# Binding an acidic, partly hydrophobic surface of DNA polymerase subunit beta

A surface that mixes carboxylates with hydrophobic side chains poses a chemical problem: covering the oily groups is favorable, but stripping water from neighboring charges is costly. An antibody Fv faced such a site on DNA polymerase subunit beta from Bacteroidota. All structures and binding outcomes here were predicted, and none was measured.

Target sequence: MTTKQNILATLKLHKPELLRFGVQNVGLFGSYSRNEQSSKSDIDLLIDFVPEKENFDNYMAVYDIFENIFKNEKIEVVTKNGLSPYIGPKILNEVMYV

Starting design: VH: QVQLVQSGAEVKKPGASVKVSCKASGYDFTYSFINWMRQAPGQGLEWMGWIRVSKRKTTYADKFQGRVTFTLDTSISTAYMELSRLRSDDTAVYYCARYGLPQTYPFEYWGQGTLVTVSS VL: DVVMTQSPLSLPVTLGQPASISCRSSQSLLNRLENNYLHWYLQKPGQSPQLLIYLASKRASGVPDRFSGSGSGTDFTLKISRVEAEDVGVYYCMQSLHTPYTFGQGTKLEIK

Structure prediction before any mutation:
């Protein structure tokens, strides 16, 4: 189980690599962003693609990067366009961008 | 444009095996989650499992565990489904499909289907 | 396994009239991010299934706006505001929250 601080530092370190695949913003939300995580908690990551690069290949490349960075952690990768209209605004208010 | 093209129809006897191919084009195959479904004549759709190409990791529906094997040939962007010890109730159209975005689109692109007929 | 139950199983409709198909799941399809992992497919005669609606209510690319989806949790509905000849086929709901992924029995839509 890692910490909010470690997750944010790791995301910041890898931001140039994510940009190569079109991610213009990346942030942390959910229990880790609130310091409420347990051993069962997912690392909840929000990504925002530049529009012309939001495609399957780029999404999966980014997902593979996150799996390699956060080995042995459960991750959830949510695109900004994939947010629920019901909880999406709350996530956007909570997210911590790097 | 994304395409999944499957091998042609097959006729098999009970006890034999069949291997259906699914060739992908129009995207980077290494990122695929290839799902396999089947549809018996006049029946609905049944999910058989998936393979994640980049990790070579498979998940099989319990019903098919021990009889089905998913394999890959990444050099030709092709996934395979092999079903062994065939029975007459395995007669169906078999489909491959690519999972879209893991949390938004399930099966966005489907192959054309492969009829497998098992008759004595 | 999650059981998906559609009604009706046969749906004859007059051209230009509305149609409605119900799908009920034996377990909630709502995840912790409040997305409903319920999807609708149309299988036209002699074709592979094609995605119409994903996450209960979002239309797939190229799907006409006469198709709409609604519902949450265990009860879902697909509506066609005005049925056209090209809408003939079998409609399936499908859940992707719990493995194994499961489909409803299908609803055959016909023009009467």
């Amino acid at each position: 189980m890692t910490t909010k601080q470690n997750i944010l530092a790791t995301l910041k370190l890898h931001k140039p690599e994510l940009l190569r695949f079109g991610v213009q913003n990346v942030g942390l939300f959910g229990s880790y962003s609130r310091n409420e995580q347990s051993s069962k908690s997912d690392i909840d990551l929000l990504i925002d693609f530049v529009p012309e690069k939001e495609n399957f290949d780029n999404y999966m490349a980014v997902y593979d990067i996150f799996e390699n960075i956060f080995k042995n952690e459960k991750i959830e990768v949510v695109t900004k366009n994939g947010l629920s209209p019901y909880i999406g605004p709350k996530i956007l208010n909570e997210v911590m961008y790097v | 444009q994304v395409q999944l093209v499957q091998s042609g129809a097959e006729v098999k006897k009970p006890g034999a095996s069949v291997k259906v191919s699914c060739k992908a084009s129009g995207y980077d195959f290494t990122y695929s989650f290839i799902n396999w479904m089947r549809q018996a004549p006049g029946q609905g759709l049944e999910w058989m499992g998936w393979i994640r190409v980049s990790k070579r990791k498979t998940t099989y529906a319990d019903k098919f565990q021990g009889r089905v094997t998913f394999t890959l040939d990444t050099s030709i962007s092709t996934a395979y489904m092999e079903l062994s010890r065939l029975r007459s109730d395995d007669t169906a159209v078999y489909y491959c499909a690519r999972y879209g975005l893991p949390q938004t689109y399930p099966f966005e692109y489907w192959g054309q289907g492969t009829l497998v007929t098992v008759s004595s | 396994d999650v059981v998906m139950t559609q009604s009706p199983l046969s749906l004859p409709v007059t051209l230009g009239q509305p149609a409605s198909i119900s799908c009920r799941s034996s377990q909630s399809l709502l995840n912790r991010l409040e997305n409903n992992y319920l999807h609708w497919y149309l299988q036209k005669p002699g074709q592979s299934p094609q995605l119409l609606i994903y996450l209960a209510s979002k239309r797939a690319s190229g799907v006409p706006d006469r198709f709409s989806g609604s519902g949450s949790g265990t009860d879902f509905t697909l509506k066609i505001s005005r049925v056209e000849a090209e809408d003939v086929g079998v409609y399936y709901c499908m859940q992707s929250l719990h493995t194994p992924y499961t489909f409803g029995q299908g609803t055959k839509l016909e023009i009467k």

Binder residues carry the label VH or VL, and unlabeled residues belong to the target. Numbering is sequential along each chain and follows no antibody scheme.

## Variant 1

The first substitutions were VH F33→Y + VH S54→G + VL L33→D. The phenylalanine had rested on M60, the serine had grazed D64, and the leucine had lain against F29 and E76.

Together they rendered the modelled binder less sticky, so the starting design stayed. No reliable pose emerged, but aspartate plausibly suited neither hydrophobic F29 nor negatively charged E76.

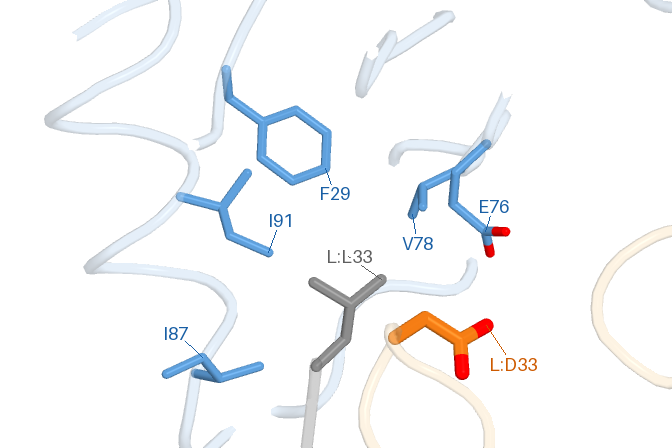
VL L33→D near F29 and E76, with the old side chain gray, the new one orange and target residues blue. Throughout, dashed lines are the polar contacts of just the one model drawn; the text goes by what most predictions agree on, which may be fewer bonds.

## Variant 2

VH G100→L + VH L101→W + VL R32→Y replaced a glycine that brushed F56, a leucine against Y59, and an arginine salt-bridged to D42 and D44.

This variant was predicted to bind less tightly than the starting design. Its placement was uncertain, though lost charge pairing or a crowded CDR-H3 could have been responsible.

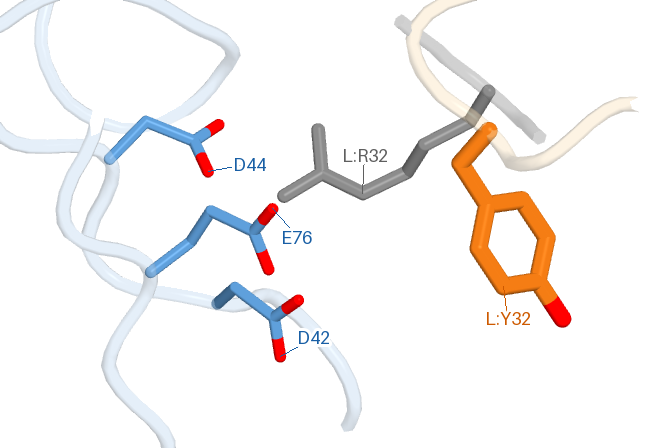
VL R32→Y near D42, D44 and E76, overlaid on the earlier pose.

## Variant 3

VH Y99→F removed the hydroxyl from a CDR-H3 residue that only skimmed F56.

The computed reading was a probable gain in affinity, and this became the best design so far. The phenylalanine still only skimmed F56, but VH Q103 gained packing against Y59 and a hydrogen bond to T79. The benefit therefore seemed indirect, perhaps through a resettling of the loop.

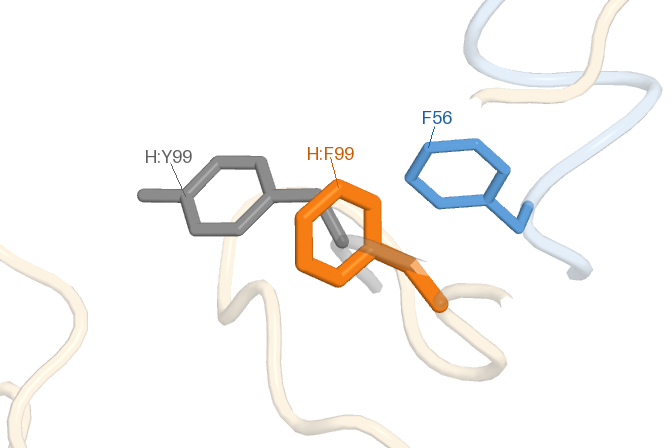
VH Y99→F beside F56.

## Variant 4

In VH R52→K + VH R98→P, the first arginine, in CDR-H2, had formed salt bridges with D64 and E67. The second, in CDR-H3, had scarcely reached F56.

The predicted verdict was greatly reduced binding, and the pair was dropped. Without a trustworthy pose, the cause remained open. Lysine kept the charge but may have spanned the carboxylates poorly, while proline may have distorted the loop's base.

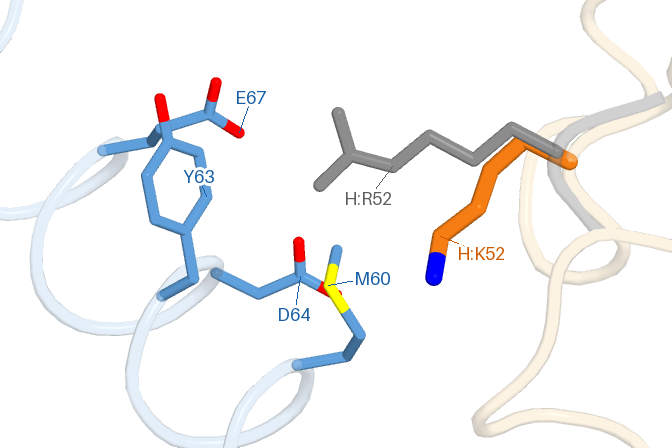
VH R52→K near D64 and E67, overlaid on the earlier pose.

## Variant 5

Next came VH F33→L + VL L33→Y + VL S96→A. The phenylalanine had contacted M60 and the leucine E76, while the serine had no lasting target partner.

The set made the binder stickier in the prediction and was carried forward. VL Y33 nestled among F29, E76, V78 and I91 and made a backbone hydrogen bond with S84. VH L33 met F56, and VL A96 stayed out of contact.

Elsewhere, VH Y31 reached F21, VH R52 reached M60, and the backbones of VH G100 and F56 formed a hydrogen bond, although VH D28 lost its bond to D57. The tyrosine plausibly covered its largely hydrophobic patch better than leucine, but its contribution was not isolated.

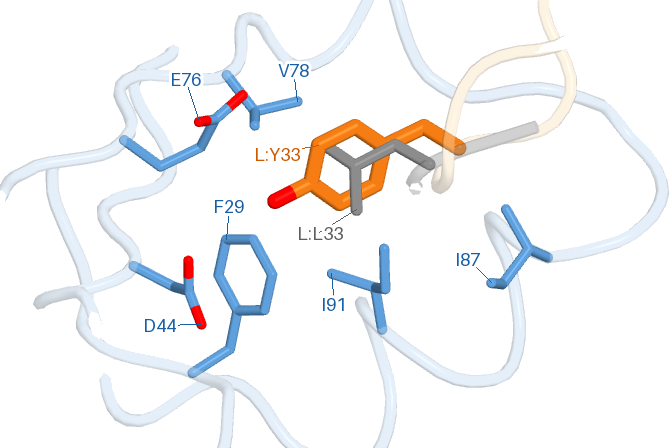
VL L33→Y among F29, E76, V78 and I91.

## Variant 6

VH R98→N + VH G100→M + VH L101→Q altered CDR-H3. The arginine had paired with D57, the glycine had bonded to the F56 backbone, and the leucine had brushed F56.

This variant was expected to bind far less tightly than the best design so far, and it could not be placed reliably. Losing the salt bridge may have hurt, as may adding bulk where glycine allowed a close approach, a feature shared with variant 2.

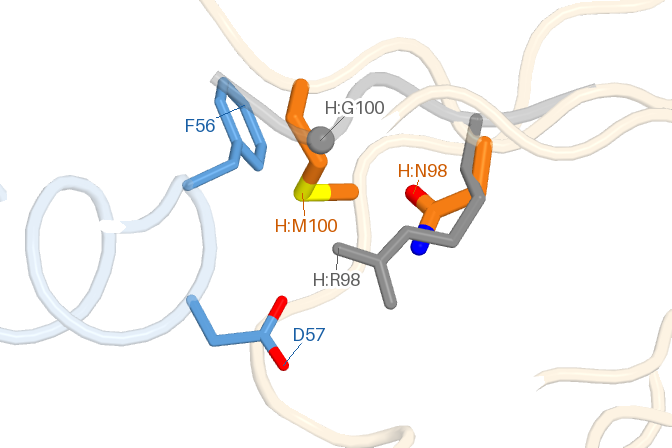
VH G100→M + VH R98→N near F56 and D57, overlaid on the earlier pose.

## Variant 7

VH P102→N + VL R32→H + VL Y33→L replaced a proline lying against E54, N55 and Y59, an arginine paired with D42 and D44, and the tyrosine covering the patch around F29.

The prediction read as a large loss in affinity, with no dependable pose. Proline's rigidity, arginine's full charge and tyrosine's broad surface disappeared together, so any could have mattered.

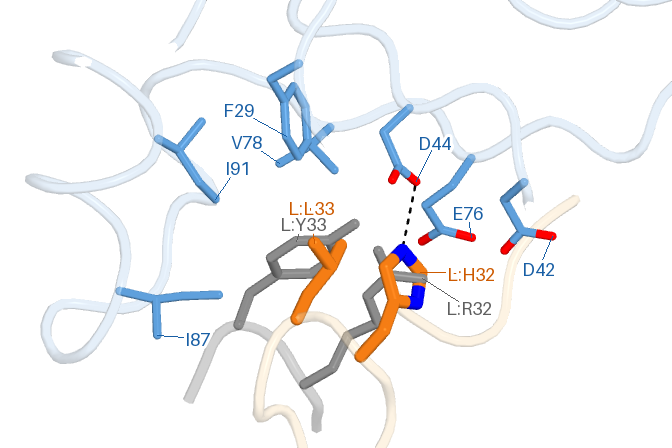
VL Y33→L + VL R32→H near F29, D42, D44 and E76.

## Variant 8

VH P102→M + VL Y33→F exchanged the same proline beside Y59 and removed the hydroxyl from the tyrosine beside F29 and E76.

The computed verdict was sharply reduced binding, and the contacts were unresolved. The hydroxyl may have mattered, although earlier designs had docked with leucine there. Variants 7 and 8 both lacked the proline, suggesting that it helped shape CDR-H3.

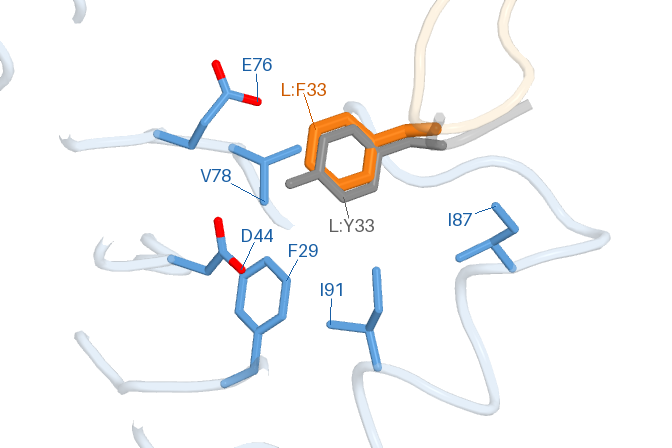
VL Y33→F among F29, E76, V78 and I91.

## Variant 9

VH F99→Y + VL E34→G restored the hydroxyl on a ring now resting against F56 and removed a CDR-L1 glutamate that grazed S84 and Y86.

The pair left the modelled binder about as sticky as before and was not kept. The tyrosine maintained the F56 contact, and the glycine lightly touched S84 and I87. Given variant 3, opposing effects may have cancelled.

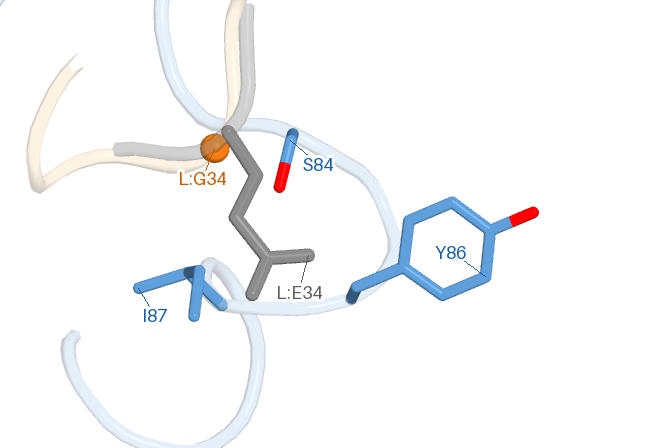
VL E34→G near S84, Y86 and I87.

## Variant 10

VH P106→A + VL E34→G removed the same glutamate near S84 and Y86, along with a CDR-H3 proline lacking any persistent target contact.

This variant was predicted to bind more tightly and became the best design so far. The alanine stayed clear of the target and the glycine only skimmed S84 and I87, but VL Y33 gained contact with L83 and a backbone-to-backbone hydrogen bond with S84. Glycine's flexibility perhaps let its neighbor settle, though the alanine may also have contributed.

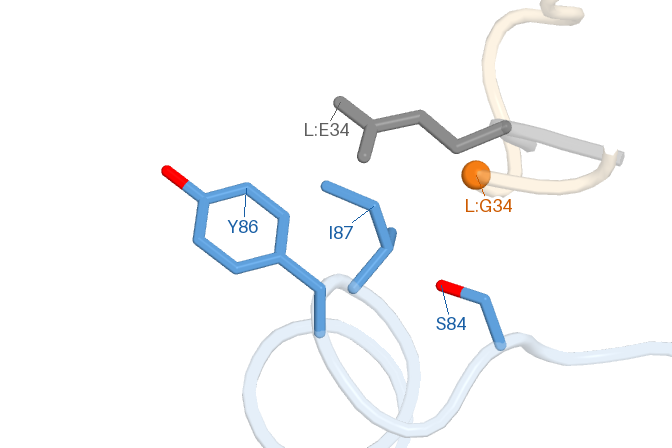
VL E34→G beside S84, Y86 and I87.

## Variant 11

In VH S54→K + VH F99→Y, the serine had hydrogen-bonded to D64 and the phenylalanine had leaned on F56.

The modelled result was a probable loss in affinity, so neither was retained. The lysine formed a salt bridge with D64 and the tyrosine still met F56, but VL Y33 lost L83. The new ion pair may not have repaid its desolvation cost, or tyrosine may again have suited VH position 99 less well.

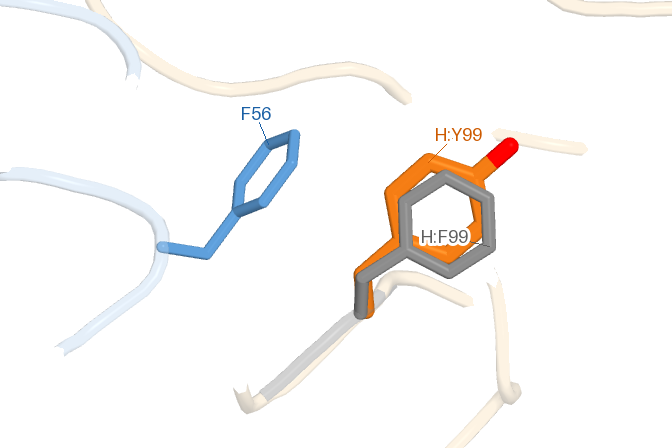
VH F99→Y beside F56.

## Variant 12

VH S32→T added a methyl group to a CDR-H1 residue with no regular target contact.

The predicted verdict was essentially unchanged binding, and variant 10 remained the best design so far. The threonine brushed F56 and D57 while VH Y27 lost contact with D57, apparently an even trade.

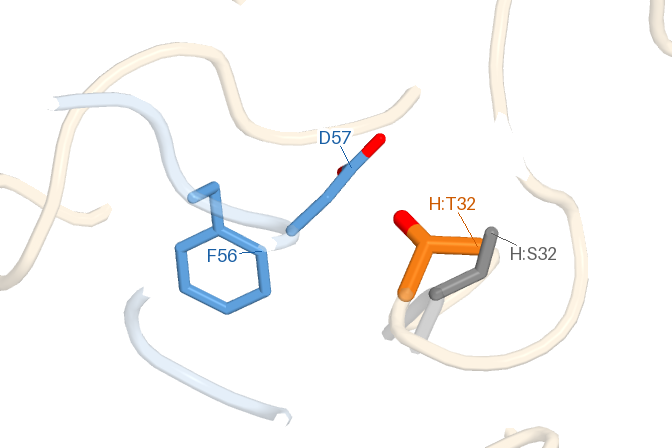
VH S32→T near F56 and D57.

## Variant 13

VH Y31→N + VH R52→S shortened two side chains. The tyrosine had covered F21, D57, M60 and A61, while the arginine had lain across M60 and paired with D64 and E67.

These substitutions rendered the binder far less sticky in the prediction. The asparagine touched D57 and hydrogen-bonded to N58, but the serine found no stable partner. VH K55 gained a salt bridge with D64, while VH S54 lost D64, VH Y27 lost D57 and VL Y33 lost L83. Small polar groups apparently could not replace broad packing and charge pairing on this helical face.

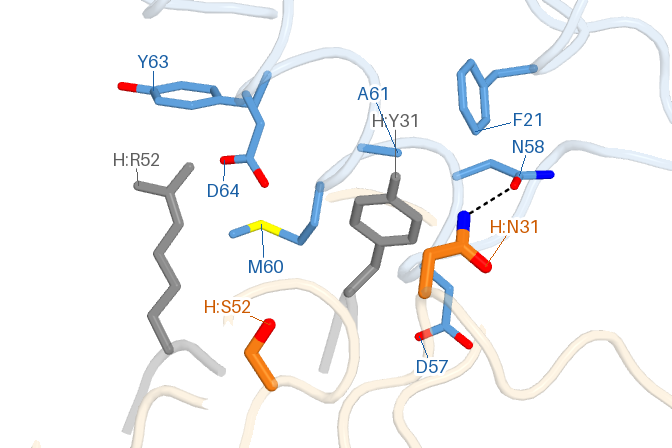
VH Y31→N + VH R52→S near F21, D57, N58, M60 and D64.

## Variant 14

VH S32→T + VL Y37→L changed residues in CDR-H1 and CDR-L1, neither of which had consistently touched the target.

This variant was computed to bind more tightly than the best design so far and replaced it. The threonine grazed F56 and D57, the leucine made no lasting contact, VH Y27 lost D57, and VH Y31 lost M60. Since the threonine alone had been neutral, the leucine was implicated, by itself or in combination. The contacts did not explain the gain.

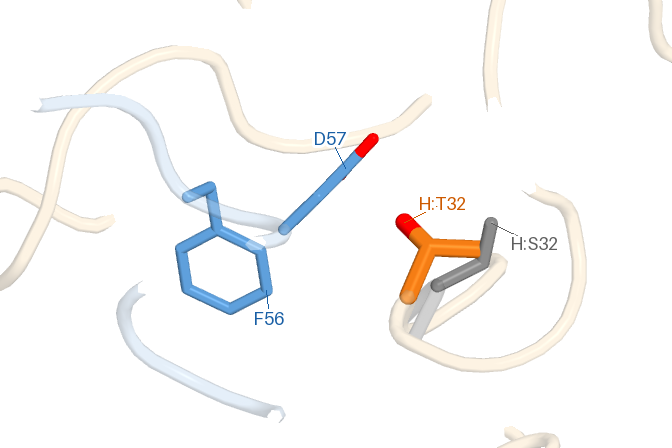
VH S32→T beside F56 and D57.

## Variant 15

VL R32→K kept the positive charge at a position salt-bridged to D44.

The prediction suggested no real difference in affinity, and arginine stayed. The lysine paired with E76 instead, so this acidic cluster seemed to accept either cation.

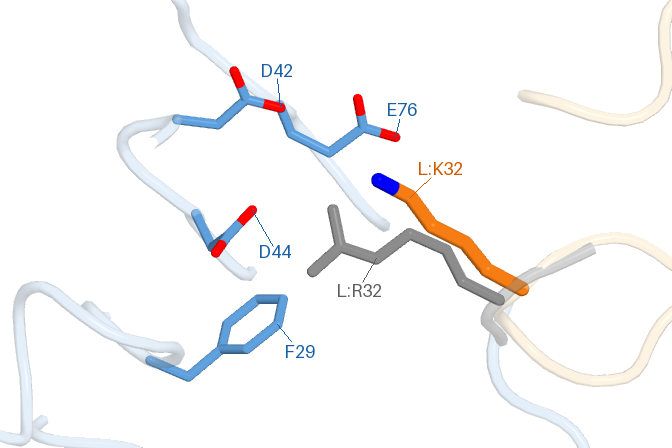
VL R32→K near D42, D44 and E76.

## The resulting design

Variant 14 was the overall best, with far better predicted binding than the start and a confidently modelled interface. It carried VH S32→T + VH F33→L + VH Y99→F + VH P106→A and VL L33→Y + VL E34→G + VL Y37→L + VL S96→A.

Final design: VH: QVQLVQSGAEVKKPGASVKVSCKASGYDFTYTLINWMRQAPGQGLEWMGWIRVSKRKTTYADKFQGRVTFTLDTSISTAYMELSRLRSDDTAVYYCARFGLPQTYAFEYWGQGTLVTVSS VL: DVVMTQSPLSLPVTLGQPASISCRSSQSLLNRYGNNLLHWYLQKPGQSPQLLIYLASKRASGVPDRFSGSGSGTDFTLKISRVEAEDVGVYYCMQALHTPYTFGQGTKLEIK

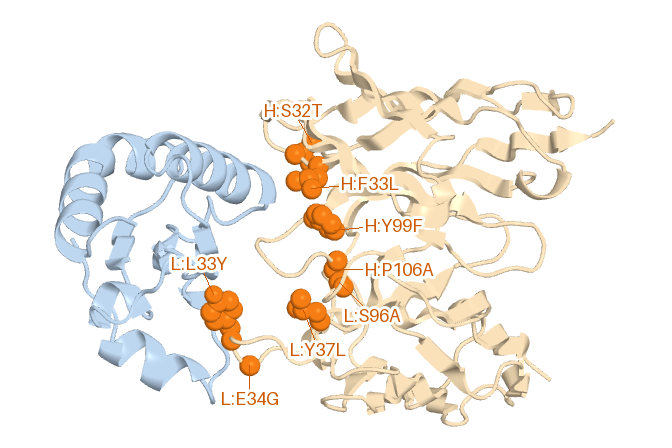
The final complex, with the target pale blue, the binder pale orange and side chains that differ from the start as orange spheres.

## What this target wanted

The predictions favored cations facing the carboxylates: VH R52 at D64 and E67, VH R98 at D57, and arginine or lysine at VL position 32. They also favored aromatic or hydrophobic cover, with VL Y33 on the patch around F29, VH Y31 on F21 and A61, and VH L33 and VH F99 on F56.

In CDR-H3, the favored designs kept VH G100 against the F56 backbone, VH P102 against Y59, and VH Q103 hydrogen-bonded to V77 and T79. Positions with little direct contact also seemed worth varying.

Although most evidence came from combined substitutions, the predictions argued against an acid at VL position 33, tyrosine at VH position 99, bulk at VH position 100, replacing VH P102, and trading VH Y31 and VH R52 for small polar residues.